The target was an antitoxin with the sequence: MDSKQLLDRITINPEVMIGKPTIRGLRITVEQILKALAAGITVQELLEDYPELEPEDIQAVLLYAAELVSEEQVFEVGTGT

The starting design was a 73-residue minibinder: ASPTARMLIGKLAEFLAAKHRLTPAQQRLAADPGGREADYNRREIRENRARMRTLRRQIKHLMRLVAEEIANQ

All structures and outcomes were computed by a predictive model, and none was measured experimentally.

In trial 1, R6W ranked far worse than the starting design. R6, in the binder's first helix, had hydrogen-bonded to the backbone of target A38 and rested against A38 and G40. The mutant could not be placed reliably on the target, so a poor fit of the rigid indole at this site was only an inference.

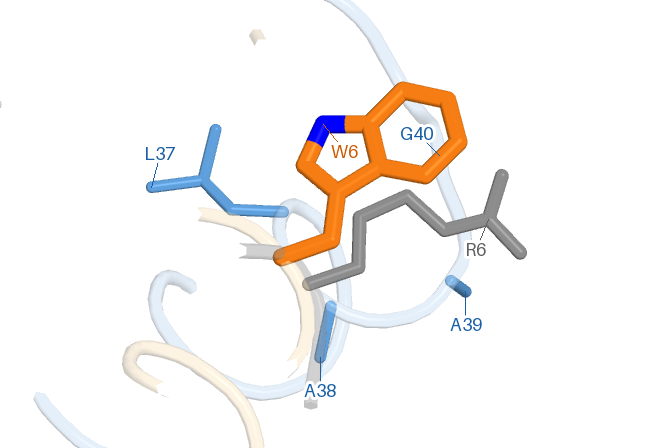
R6W near target A38, A39 and G40, with the old side chain in gray, the new one in orange and target residues in blue. The close-ups each come from a single predicted structure, whose polar contacts are dashed; the discussion ignores those that don't recur across predictions.

Trial 2 introduced L12F+L16Y, and predicted binding became much weaker. In the first helix, binder L12 had contacted target A65, while binder L16 had met target V30 and E31. The new complex was too uncertain to interpret. The aromatic rings may have crowded the interface, but neither mutation could be blamed individually.

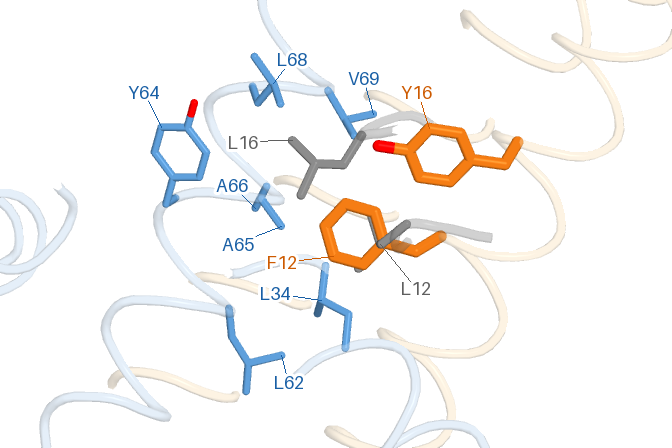
L12F+L16Y with target residues including L34, A65, L68 and V69.

R53Y, in trial 3, left the ranking essentially unchanged. Neither arginine nor tyrosine at this second-helix position made persistent contact with the target, which probably explained the tolerance. The starting design remained the parent sequence.

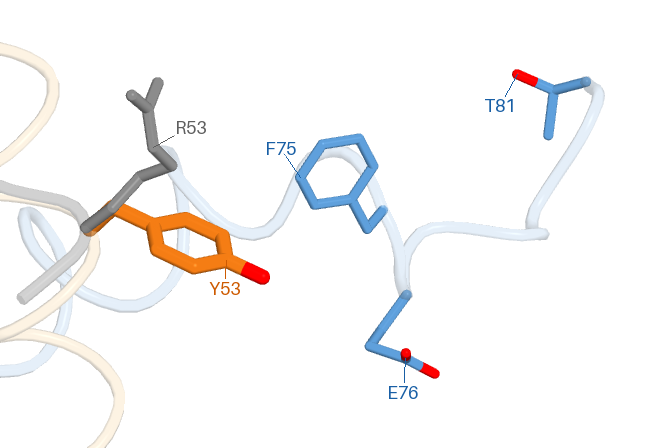
R53Y with target F75, E76 and T81.

Trial 4 tested F15W, which ranked worse. Binder F15, in the first helix, had lain against target L68, V69 and E72. The larger indole may have fitted that surface less well, although the mutant gave no dependable binding geometry in which to check this.

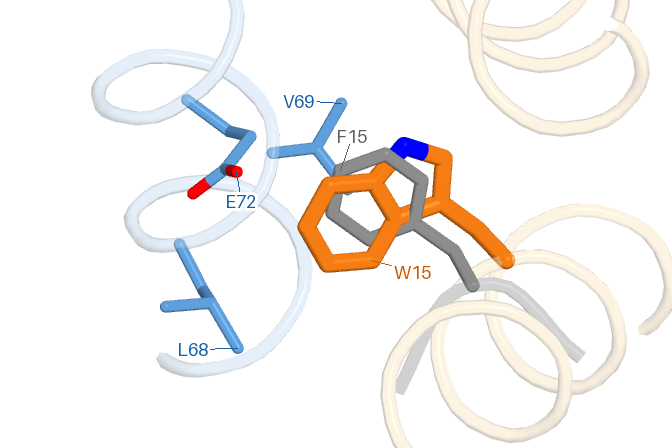
F15W beside target L68, V69 and E72.

With I9F in trial 5, predicted binding became much stronger. At this first-helix position, isoleucine had contacted target L34, L37 and A38. Phenylalanine gave up L34, kept L37 and A38, and reached L62, suggesting that its ring filled the hydrophobic patch more completely. Binder L12 took over from A13 in contacting target L34, and binder L16 gained target L68. This variant became the parent sequence.

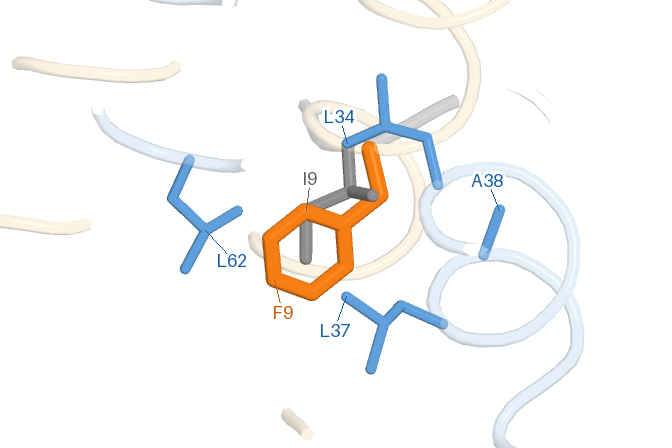
I9F among target L34, L37, A38 and L62.

In trial 6, R6L ranked about level with the new parent sequence and was not retained. Leucine preserved the packing against target A38 and G40 but could not make arginine's hydrogen bonds to the A38 and A39 backbone. Those bonds therefore appeared dispensable when an aliphatic side chain covered the site.

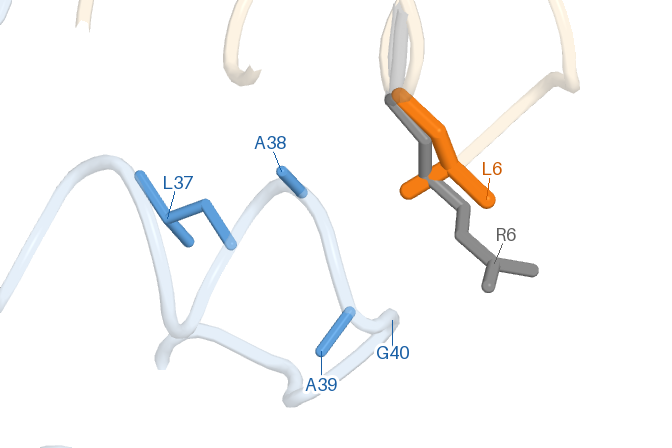
R6L near target A38, A39 and G40.

The combination G10I+M52N ranked far worse in trial 7. Binder G10, in the first helix, had only grazed target A38, whereas isoleucine packed against it, and binder L16 lost contact with target L68. Position 52, in the second helix, had no consistent contact before or after. Added bulk at position 10 may have hindered close approach, but the mutations were not tested separately.

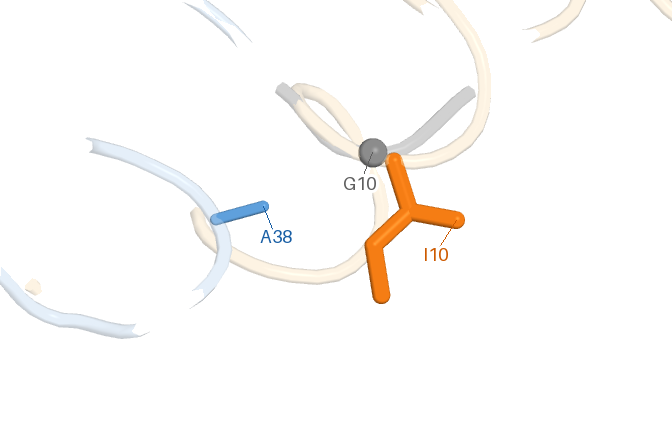
G10I opposite target A38.

Trial 8, H20W, made no appreciable difference to predicted binding. Tryptophan kept this first-helix position's contact with target K20 and added I18 in the same loop. The loop seemed to accommodate a larger ring without rewarding it, and H20 stayed in the binder.

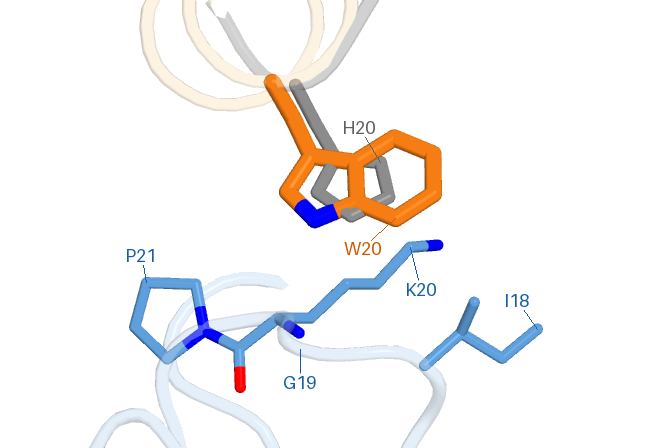
H20W beside target I18, G19, K20 and P21.

I59M, in trial 9, greatly weakened predicted binding. Both side chains reached from the second helix to target V69, but with methionine present, binder F15 no longer contacted that valine. The longer side chain may have disturbed how the two binder helices shared it.

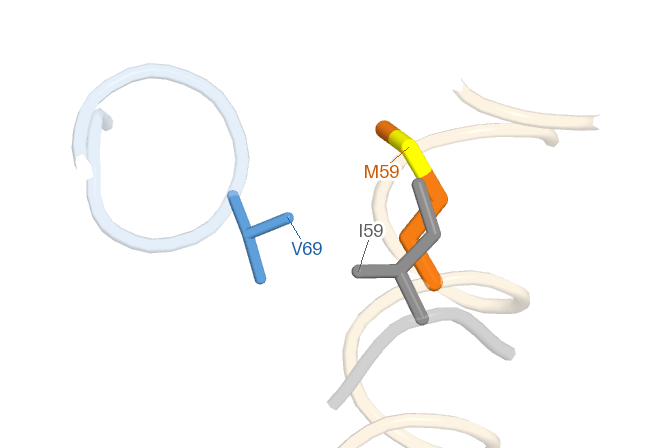
I59M next to target V69.

In trial 10, L12I ranked far worse than the parent sequence. Isoleucine still contacted target L34 and A65, but the binder shifted. Its R6 lost the hydrogen bonds to the target's A38 and A39 backbone, and its F15 lost target V69, while its H20 gained target I18. Moving the side-chain branch closer to the backbone probably changed how the helix sat, despite the similar size and hydrophobicity.

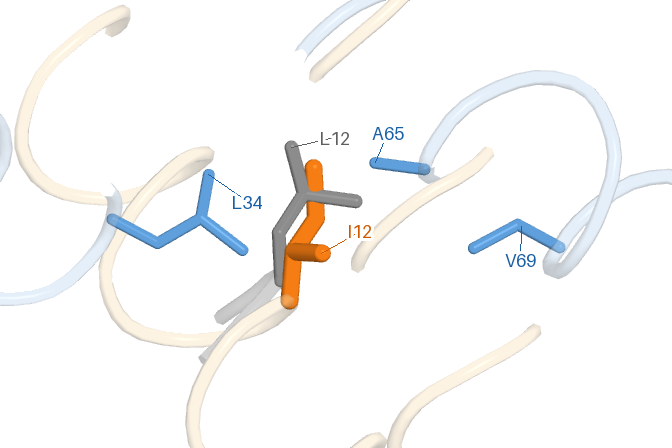
L12I with target L34, A65 and V69.

Trial 11 introduced I59S, and the design ranked better. Serine still touched target V69, which binder L12 and M63 now contacted too, although binder R6 lost its hydrogen bonds to the target backbone. Serine thus outranked isoleucine, which outranked methionine, suggesting that a small residue here let its neighbors close around the valine. I59S joined I9F in the parent sequence.

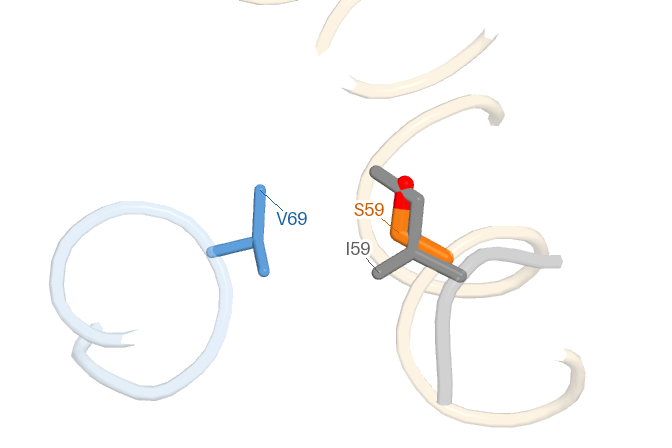
I59S next to target V69.

Predicted binding was about the same with P24M+S59I in trial 12, and the pair was not kept. Binder M24, in the first helix, brushed target I18, where proline had made no lasting contact. I59 contacted target V69, but binder L12 and M63 lost it, and M63 also lost target A66. Meanwhile, binder R6 regained its hydrogen bonds and binder L16 gained target L34. Since isoleucine had ranked below serine before, P24M may have offset the reversion.

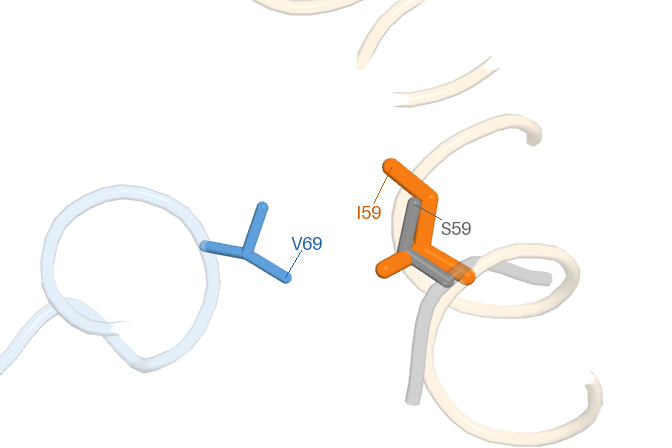
S59I next to target V69.

F9L ranked worse in trial 13. Leucine held on to target L37 and A38 but fell short of L62, and the return of binder R6's hydrogen bonds did not compensate. Isoleucine had also missed L62, supporting the inference that phenylalanine's advantage lay in its reach.

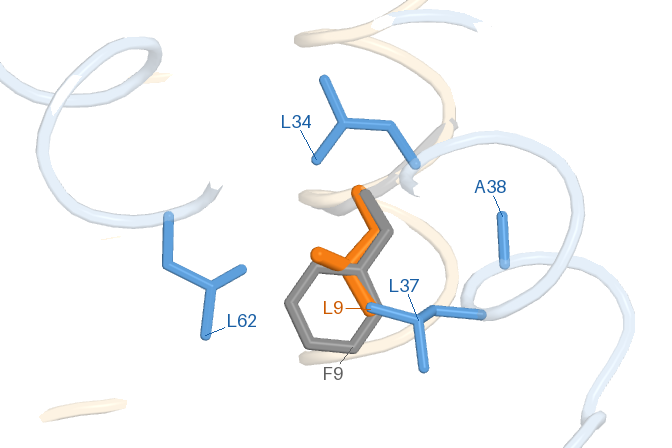
F9L among target L34, L37, A38 and L62.

Trial 14 tested E47R, which ranked much like the parent sequence and was not carried forward. This second-helix position had no stable target contact with either charge. Binder R6 recovered a hydrogen bond to the target A38 backbone without evident benefit.

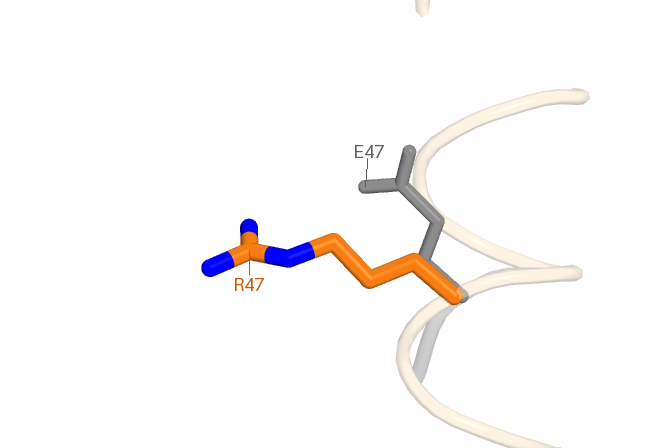
E47R, with no target residue near enough to be shown.

In trial 15, S59I+H61E gave weaker predicted binding. Isoleucine again contacted target V69 while binder L12 and M63 lost it. Position 61, also in the second helix, did not steadily engage the target as histidine or glutamate. The result agreed with the earlier preference for serine at 59, though an effect of H61E could not be excluded.

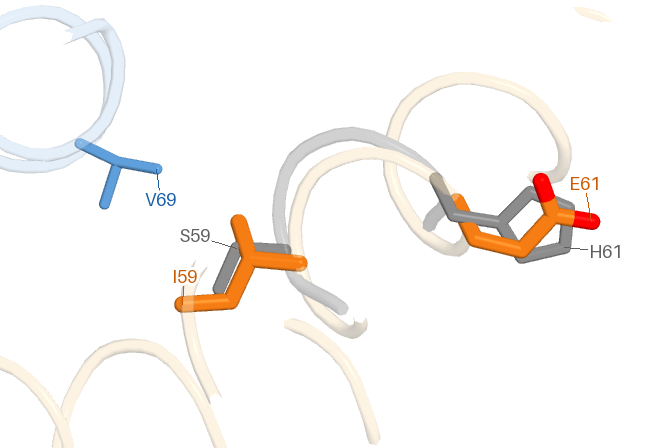
S59I+H61E with target V69.

Trial 16 combined L16V+P24M and ranked better, so both mutations were kept. Valine preserved the contact with target V30 and added P21, while M24 again only skimmed target I18. Binder K19 lost its contact with target L68. A shorter residue at 16 may have helped the first helix settle against the target loop, but neither mutation was tested alone, and the faint contact of M24 left its role unclear.

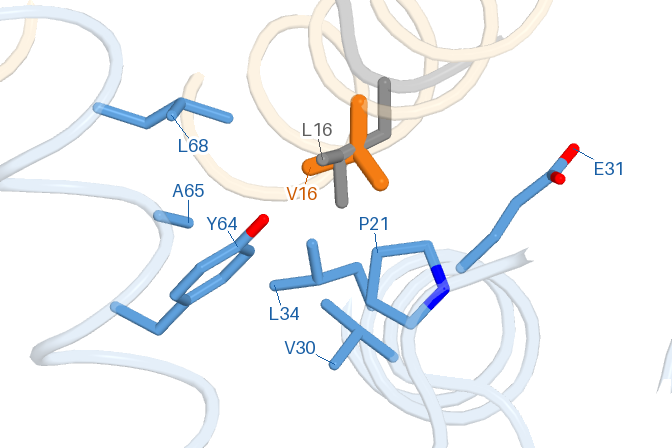
L16V with target residues including P21, V30, E31 and L34.

The best design carried I9F+L16V+P24M+I59S, ranked far better than the starting design and had a confidently predicted interface. Its sequence was: ASPTARMLFGKLAEFVAAKHRLTMAQQRLAADPGGREADYNRREIRENRARMRTLRRQSKHLMRLVAEEIANQ

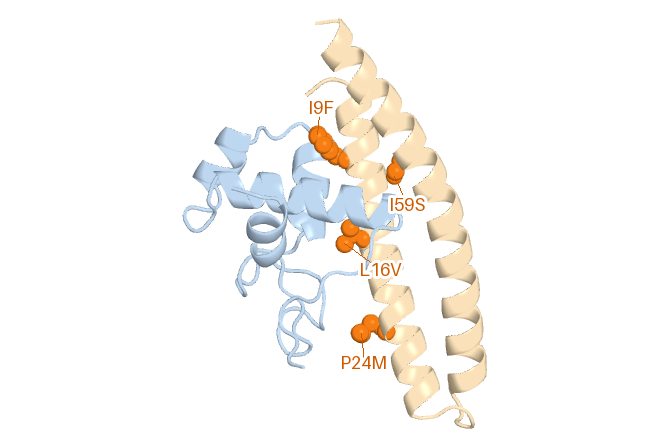
The final complex, with the target in pale blue, the binder in pale orange and side chains that differ from the start as orange spheres.

Overall, the predictions favored a closely fitted hydrophobic face on the binder's first helix. Position 9 was best as phenylalanine, spanning target L37, A38 and L62. Position 12 favored leucine against target L34, A65 and V69, and position 15 phenylalanine against target L68 and V69. Valine at 16, facing target P21 and V30, was favored together with methionine at 24. Position 6 accepted arginine or leucine, and position 20 histidine or tryptophan.

On the second helix, the predictions favored a small residue at 59, where serine appeared to leave room for binder M63 to meet target A66 and V69. Binder R56 hydrogen-bonded to the target V69 backbone and formed a salt bridge with target E71, but was never varied. The changes to avoid, as modelled, were tryptophan at binder position 6 or 15, leucine or isoleucine at 9, isoleucine at 12, larger hydrophobic residues at 59, and the pairs L12F+L16Y and G10I+M52N.